Nanobody designs against the ribonuclease P protein component of a Chloroflexota bacterium

Target sequence: MPAFPTLRRRADFEAVVRSGSVSATRLLVLRARRTEGPTTRIGLATPASLGGAVERNRVRRRMRELVRARHGEMGAGWDLLMIMKPAAAAATYAELGAVLDSALARAGVLGE

Starting nanobody, numbered sequentially along the chain: EVQLVESGGGLVQAGGSLRLSCVASGISIDSGVLAWYRQPPGNERDWVATITRRLIVYADSVKGRFTVSRDNAKNTLYLQMNSLEPEDTATYYCWDHRNRIWGQGTLVTVSS

The predicted pose of the binder on its target:
Amino acid sequence: MPAFPTLRRRADFEAVVRSGSVSATRLLVLRARRTEGPTTRIGLATPASLGGAVERNRVRRRMRELVRARHGEMGAGWDLLMIMKPAAAAATYAELGAVLDSALARAGVLGE
Amino acid sequence: EVQLVESGGGLVQAGGSLRLSCVASGISIDSGVLAWYRQPPGNERDWVATITRRLIVYADSVKGRFTVSRDNAKNTLYLQMNSLEPEDTATYYCWDHRNRIWGQGTLVTVSS
């Protein structure tokens, strides 16, 4: 599956944190900010509270795959920051997908 | 011009049911990302549910009791509310994510 654009600039991260809508779930927090850009860009944070490097890398890999599968439905004009919670380390792939879908829908990102 | 009009609110006893309607004009309910929110007296608007073309997601507080559906022929979004409790008392709003338009709201009062 194709890669998706990522948040890279510090200023863009800060804008999402400062002014993005917040959709909190048990496994992750989604901050979503409308932009004028031609694509939707994704930042993914796996804080130390999630666990050691092995666990954080596993969660990161699974979330990148889940995002990749959904990116085509997100449209353009979003900066999204996904901050994983500690419970995500023990969650199933299906649970991660379900809460991601819920957060994206709540934020208004999933739509055509 | 996009317009959303809610109806169906009223006074109901705890344990009862109500169905709310949101009639849309200027957009197709079929292709929109639409949501129900509610605002309890003296509180912020809380997310209730979101419907997209692919999925419907609910807040944990209403899951299993509330159901969202749509009637594309009538361009109407419904919220079926069962097993109502006093804490469900609120003004209920329909929201269109794409155009960022609120309806006027419909008041639901649940008596104990």

All structures and binding changes described here are computational predictions, not experimental observations.

1. Val33→Pro/Leu55→Ser/Val57→Ala was predicted to weaken binding relative to the starting nanobody, which remained the reference. In that reference, Val33 of CDR1 lay against target Gly111, while in CDR2 Val57 rested on target Ser102 and Ala105 and Leu55 grazed target Asp101, Ala105 and Leu110. The variant could not be placed reliably. Shortening both CDR2 side chains removed nonpolar surface and proline removed a backbone NH, either of which may have mattered.

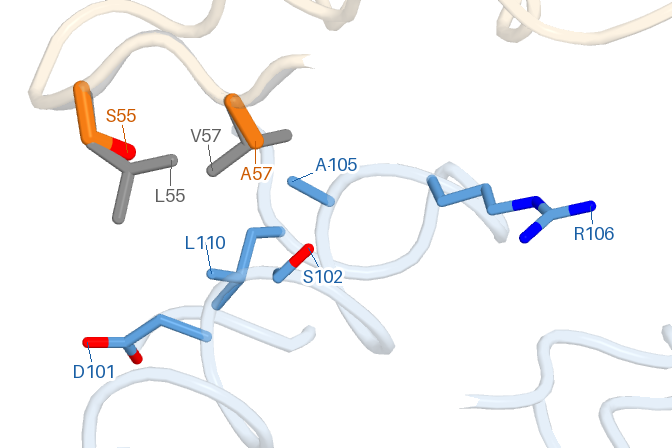
Val57→Ala and Leu55→Ser overlaid on the reference pose near target Asp101, Ser102, Ala105 and Leu110, with old side chains in gray, new ones in orange and target residues in blue. Dashes in these pictures mark polar contacts in a single prediction; the discussion ignores those that don't recur across predictions.

2. Arg54→Lys/Arg98→Lys was predicted to destabilize the complex. Arg54 in CDR2 had formed salt bridges with target Glu73 and Asp101, despite the like charge of target Arg70 nearby, and Arg98 in CDR3 had only brushed target Glu112. Lysine keeps the charge but lacks arginine's broad guanidinium group, so it may have spanned the acidic residues less well. With no dependable pose, that remained conjecture.

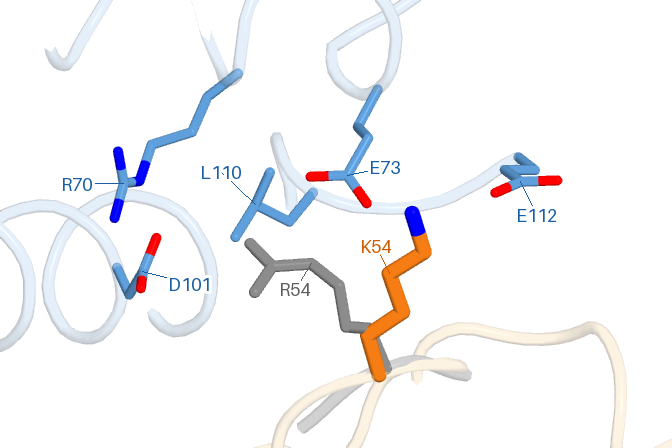
Arg54→Lys overlaid on the reference pose near target Arg70, Glu73 and Asp101.

3. For Arg53→His/Leu55→Lys/His97→Tyr, the prediction was weaker binding. Arg53 in CDR2 had paired with target Glu112, and His97 in CDR3 had hydrogen-bonded to the backbone of target Arg106 while resting on target Gly108. A mostly neutral histidine would replace that ion pair poorly, and tyrosine needs more room than histidine. The variant's position was too uncertain to show whether Lys55 offered anything in return.

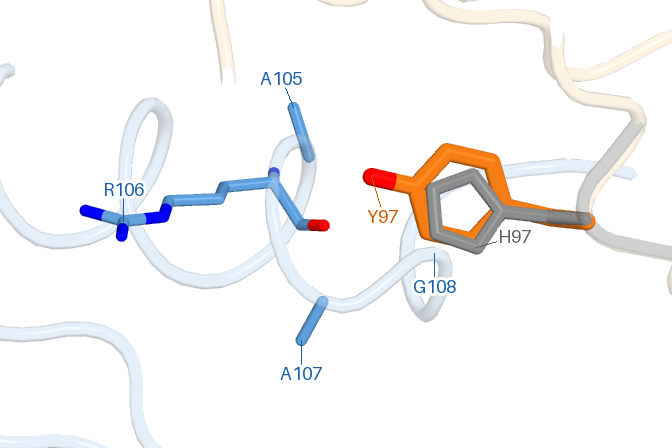
His97→Tyr overlaid on the reference pose near target Arg106 and Gly108.

4. Arg54→Thr/Arg98→Pro was predicted to weaken binding, so the starting nanobody stayed the reference. Threonine has neither the charge nor the reach for the salt bridges that Arg54 made with target Glu73 and Asp101. Proline at 98 cost only a glancing contact with target Glu112 but could have altered the CDR3 backbone. No convincing arrangement emerged to separate these effects.

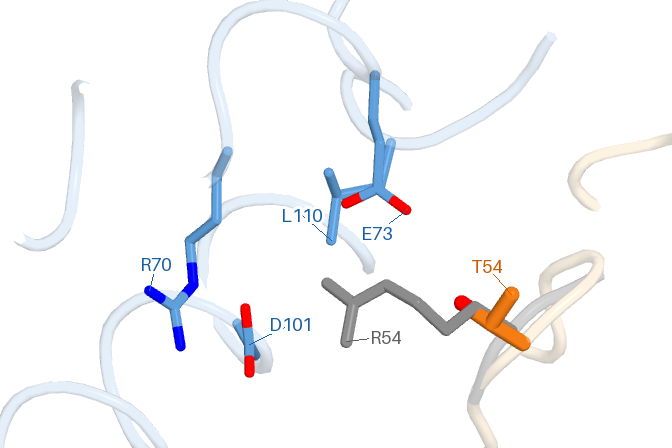
Arg54→Thr overlaid on the reference pose near target Arg70, Glu73 and Asp101.

5. Val33→Ala/Arg54→Lys/Arg98→Lys was predicted to stabilize the complex greatly and became the reference. The nanobody shifted, and Ala33 made a main-chain hydrogen bond with target Gly111 while packing against it and target Glu112. Binder Arg53 gained a main-chain bond to that glutamate, Thr52 packed on it, and framework Asp46 formed a salt bridge with target Arg106. Lys54 merely leaned on target Glu73, Lys98 had no persistent partner, and Thr50 drew away from target Ala105. Since design 2 carried the same lysines, Ala33 made the difference in this background, probably by letting the target's C-terminal tail approach the binder's backbone.

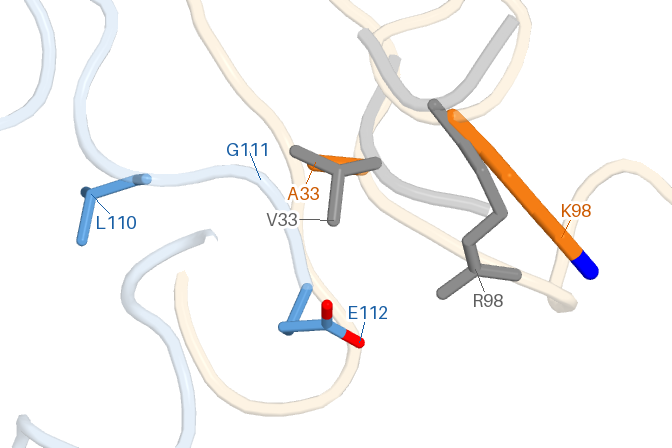
Val33→Ala and Arg98→Lys near target Leu110, Gly111 and Glu112, with the previous binder overlaid on the new pose.

6. Thr50→Tyr/Arg53→Asn/His97→Gln was predicted to destabilize the complex severely. Arg53 had held target Glu112 through both hydrogen bonds and a salt bridge, and asparagine could not supply the charge. His97 had packed on target Gly108 and Gly111, while Thr50 in CDR2 had skimmed target Ala105 and Leu110, where a tyrosine ring might not fit. The variant had no trustworthy pose, and no single substitution could be blamed.

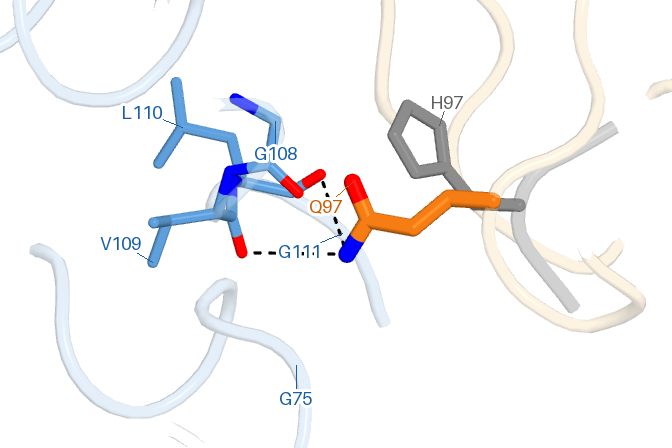
His97→Gln near target Gly108, Leu110 and Gly111.

7. With Ile29→Val/Leu55→Arg, binding was predicted to strengthen, and both substitutions were carried into the new reference. Leu55 had simply packed against target Glu73. Arg55 formed salt bridges with target Glu73 and Asp101 and lay along target Arg70, despite their like charges. It thus took up the role that Arg54 had played at the start. Position 29 in CDR1 had no lasting target contact with either side chain, making Arg55 the likelier source of the gain.

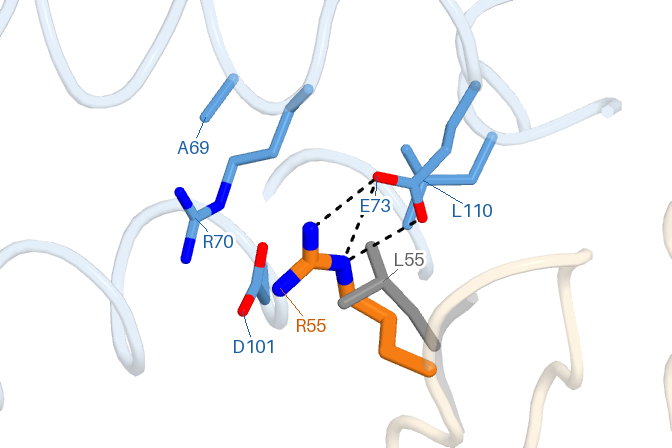
Leu55→Arg near target Arg70, Glu73 and Asp101.

8. Lys54→Arg/Arg55→Leu was predicted to weaken binding and was not kept. Arg54 recovered the salt bridges to target Glu73 and Asp101, while Leu55 only packed on the aspartate. Elsewhere, binder Asp46 lost its salt bridge to target Arg106, Thr52 its hydrogen bond to target Glu73, and Val57 its contact with target Asp101. The acidic pair could evidently be reached from either position, but reaching it from 55 seemed more compatible with the rest of the interface.

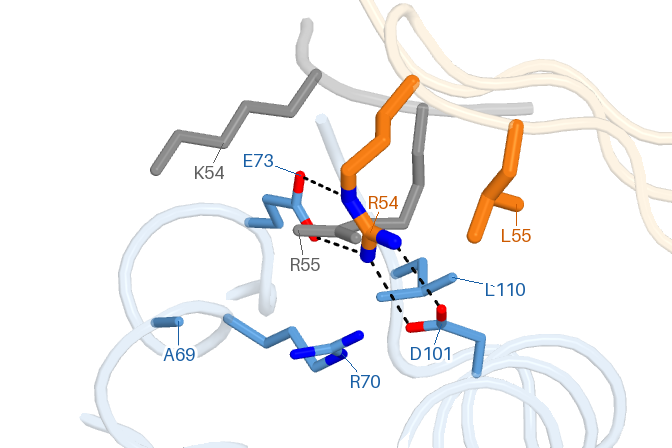
Arg55→Leu and Lys54→Arg near target Arg70, Glu73 and Asp101.

9. A less stable complex was predicted for Gly32→Glu/Ala33→Ser/Thr50→Ser. Ser33 still hydrogen-bonded to the backbone of target Gly111, but the bond between main chains and the packing on target Glu112 were gone. Glu32 in CDR1 lost the glycine's light touch on the tail, and Ser50 only grazed target Ala105. Although binder Arg55 gained packing on target Asp101, Thr52 lost its hold on target Glu73, Leu110 and Glu112. The tail appeared less well seated, perhaps partly because Glu32 added negative charge near its acidic end.

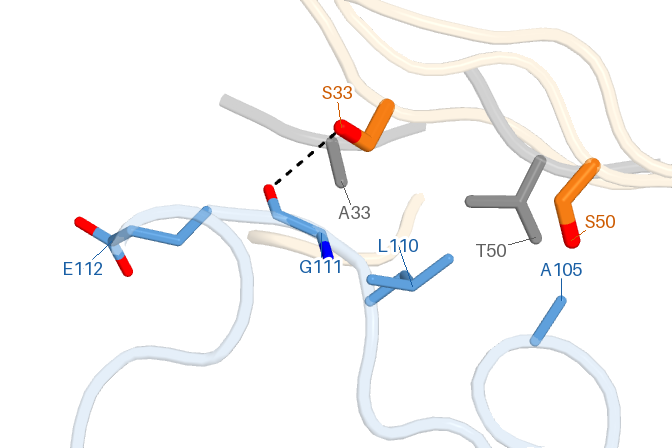
Ala33→Ser and Thr50→Ser near target Ala105, Leu110, Gly111 and Glu112.

10. Ser28→Leu/His97→Ile/Asn99→Arg was predicted to stabilize the complex, and this design became the reference. Where His97 had packed on target Gly108 and Gly111, Ile97 packed on target Leu110 and Gly111, giving the leucine a hydrophobic partner. Neighboring Lys98 also gained a salt bridge to target Glu112. Position 28 in CDR1 and position 99 in CDR3 made no steady contact before or after. Ile97 was therefore the most plausible contributor, though indirect effects of the others could not be excluded.

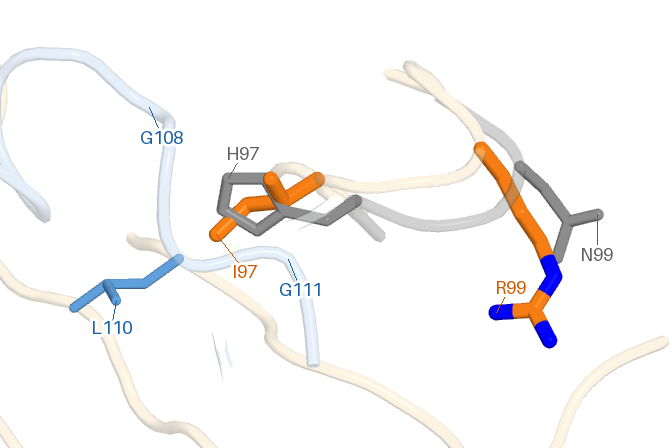
His97→Ile and Asn99→Arg, shown with target Gly108, Leu110 and Gly111.

11. Arg55→Leu/Ile97→Gln was predicted to weaken binding sharply. Leu55 gave up the salt bridges to target Glu73 and Asp101, keeping only marginal contact with target Asp101 and Leu110. Gln97 hydrogen-bonded to the backbone of target Gly108 and Leu110 and rested on the glycine, in place of the isoleucine's nonpolar packing. Those bonds apparently could not offset the losses, which extended to binder Ala33's main-chain bond with target Gly111 and Thr52's bond with target Glu73.

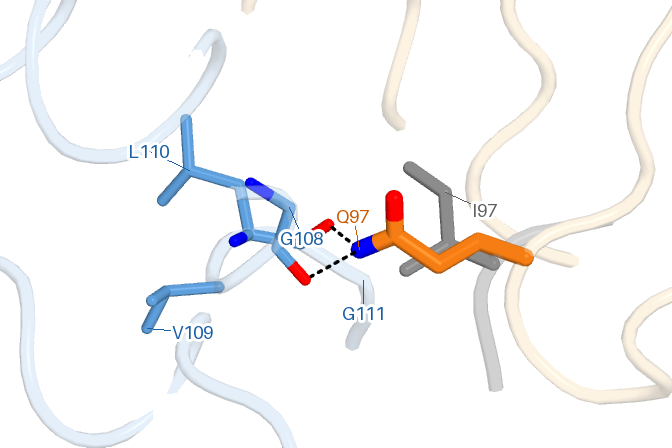
Ile97→Gln near target Gly108, Leu110 and Gly111.

12. A large destabilization was predicted for Ile97→Leu/Lys98→Val. Both residues had gripped the target's tail, Ile97 through target Leu110 and Gly111, and Lys98 through its salt bridge to target Glu112. Valine cannot form that bridge, and leucine, though equally hydrophobic, branches farther from the backbone than isoleucine. Charge and shape may both have counted, but the variant's placement was too doubtful to tell.

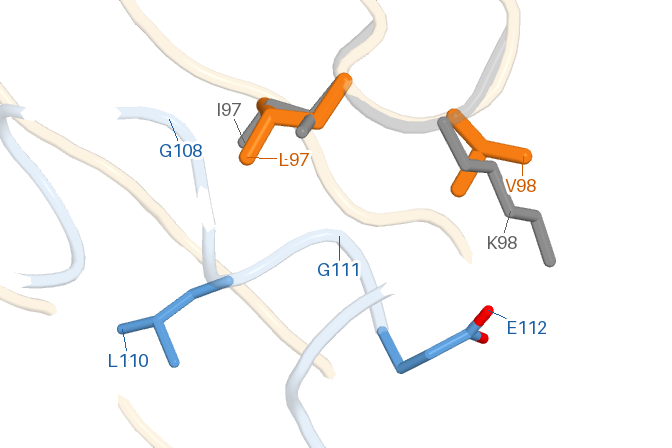
Ile97→Leu and Lys98→Val overlaid on the reference pose near target Leu110, Gly111 and Glu112.

13. Ala33→Asn/Arg53→Thr/Ile97→Leu was predicted to destabilize the complex. Asn33, like Ser33 earlier, bonded to the backbone of target Gly111 but lost the pairing of main chains and the packing on target Glu112. Arg53 had hydrogen-bonded to the backbone of target Gly72 and Glu112, whereas Thr53 found no regular partner. Leu97 only skimmed the tail. Binder Lys98 lost its salt bridge and Thr52 its contacts with target Glu73 and Glu112, suggesting a general loosening that new packing of Arg55 on target Leu110 did not repair.

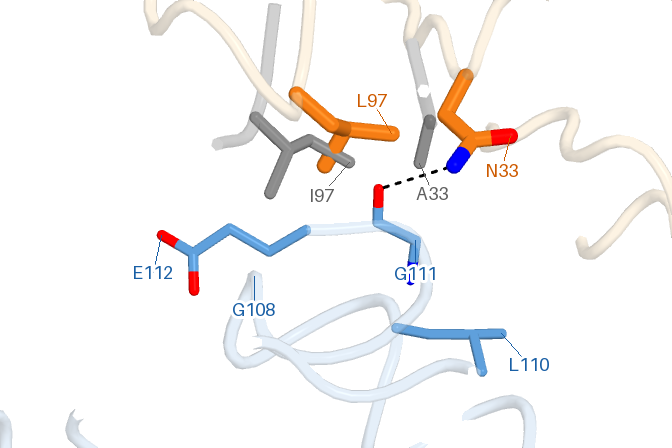
Ile97→Leu and Ala33→Asn near target Leu110, Gly111 and Glu112.

14. Binding was predicted to weaken greatly with Arg53→Asn/Arg55→Val. This removed both CDR2 arginines, the one at 53 linking target Gly72 and Glu112 and the one at 55 bridging target Glu73 and Asp101. Short, neutral side chains would be poor substitutes on such an acidic surface, although the lack of a credible pose left this an inference. Design 10 remained the reference.

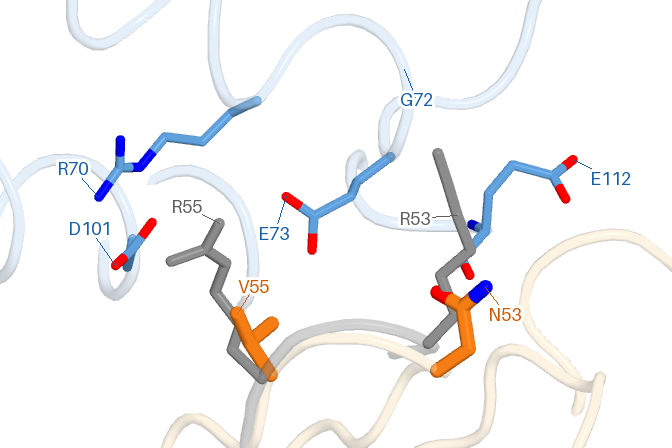
Arg55→Val and Arg53→Asn overlaid on the reference pose near target Gly72, Glu73, Asp101 and Glu112.

15. Arg53→Val/Val57→Leu/Lys98→Arg was predicted to destabilize the complex markedly. Leu57 packed on target Asp101 and Ala105 just as valine had. Val53, however, lost the hydrogen bonds to target Gly72 and Glu112, and Arg98 barely reached that glutamate despite keeping the positive charge. Binder Ala33 lost its main-chain bond to target Gly111, and Thr52 its bond to target Glu73. Framework Tyr37 gained a hydrogen bond to the backbone of target Arg106, but the looser hold on the tail probably outweighed it.

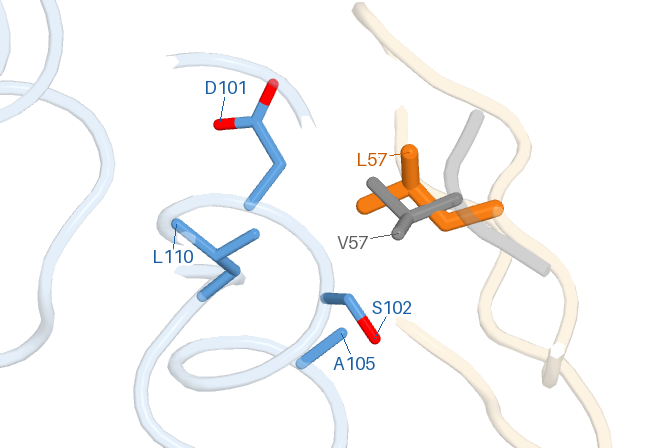
Val57→Leu near target Asp101, Ser102 and Ala105.

16. For Arg55→Glu/Ile97→Leu, the prediction was much weaker binding. In the reference geometry, Glu55 would put a carboxylate beside target Glu73 and Asp101, turning attraction into repulsion, with target Arg70 offering only possible compensation. Leu97 may also have fitted target Leu110 and Gly111 less closely than isoleucine, as in design 13. No well-defined pose was available to check either idea.

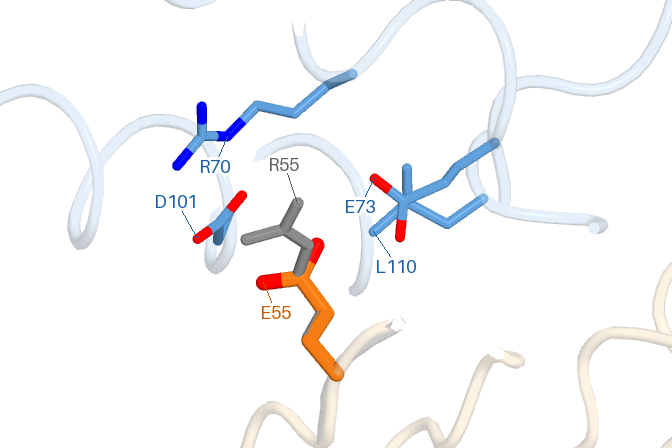
Arg55→Glu overlaid on the reference pose near target Arg70, Glu73 and Asp101.

17. Lys54→Gln/Arg100→Asn was predicted to weaken binding substantially, and the variant could not be positioned with confidence. Lys54 had only packed on target Glu73, while Arg100 in CDR3 had sat near the like-charged target Arg34, so neutralizing it might have seemed helpful. These contacts did not explain so large a loss. Both substitutions removed positive charge, which may have mattered at longer range.

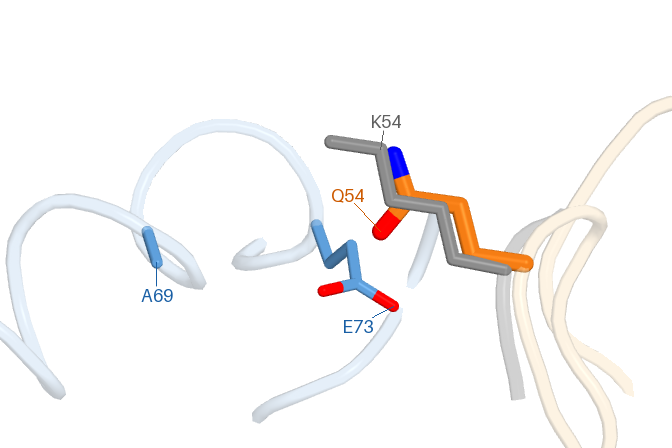
Lys54→Gln overlaid on the reference pose near target Ala69 and Glu73.

18. Thr52→Arg/Arg55→Asn/Val57→Ile was predicted to destabilize the complex strongly. Thr52 in CDR2 had hydrogen-bonded to target Glu73 while fitting against target Leu110 and Glu112, a space that arginine may have overfilled. Asn55 lacked the charge to pair with target Glu73 and Asp101, and Ile57 added bulk where valine had met target Asp101 and Ala105. Without a reliable pose, their separate effects stayed unknown.

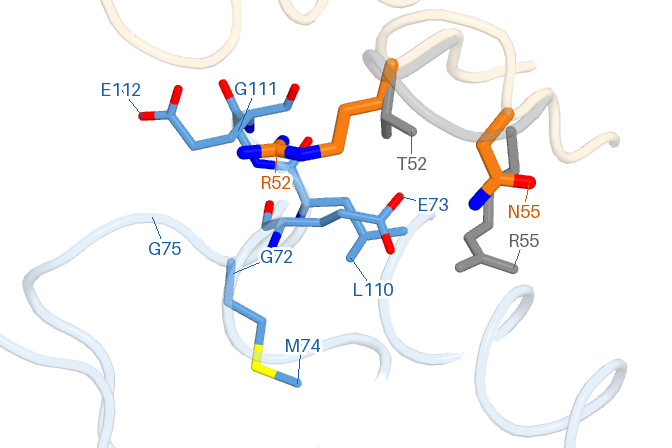
Thr52→Arg and Arg55→Asn overlaid on the reference pose near target Glu73, Leu110 and Glu112.

Design 10 was the best overall, with a confidently modelled interface and much stronger predicted binding than the starting nanobody. It carried Ser28→Leu/Ile29→Val/Val33→Ala/Arg54→Lys/Leu55→Arg/His97→Ile/Arg98→Lys/Asn99→Arg.

Final sequence: EVQLVESGGGLVQAGGSLRLSCVASGILVDSGALAWYRQPPGNERDWVATITRKRIVYADSVKGRFTVSRDNAKNTLYLQMNSLEPEDTATYYCWDIKRRIWGQGTLVTVSS

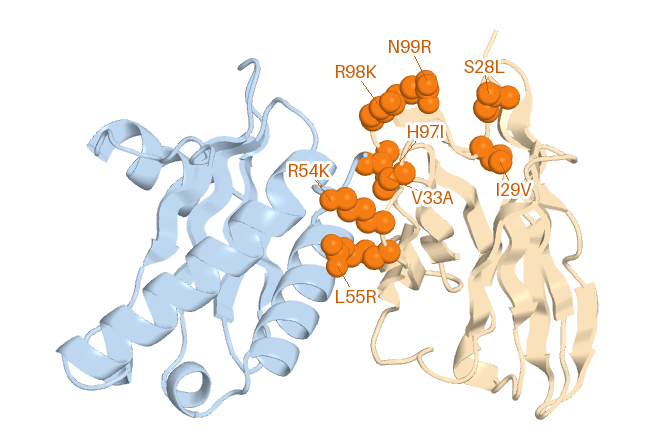
The whole final complex, with the target in pale blue, the binder in pale orange and the side chains that differ from the start as orange spheres.

The predictions favored a binder that held the target's C-terminal tail closely while engaging the adjacent helices. At the tail, they favored a small alanine at binder position 33, allowing a main-chain bond to target Gly111, a branched hydrophobic isoleucine at 97 against target Leu110, and lysine at 98 for target Glu112. A compact, hydrogen-bonding Thr52 and a long Arg53 tied the tail to the helix bearing target Gly72 and Glu73. The acidic pair of target Glu73 and Asp101 was best served by arginine at binder position 55, with lysine beside it at 54. Binder Val57 and framework Trp47 covered target Ala105, and Asp46 paired with target Arg106.

The predictions argued against larger residues at binder position 33, neutral or acidic ones at 55, shorter replacements for Arg53, and glutamine or leucine in place of Ile97. Most of these preferences were inferred from combined substitutions, and only Ala33 was isolated by a direct comparison. Extra hydrogen bonds or a conserved charge were not enough in designs that loosened the grip on the tail.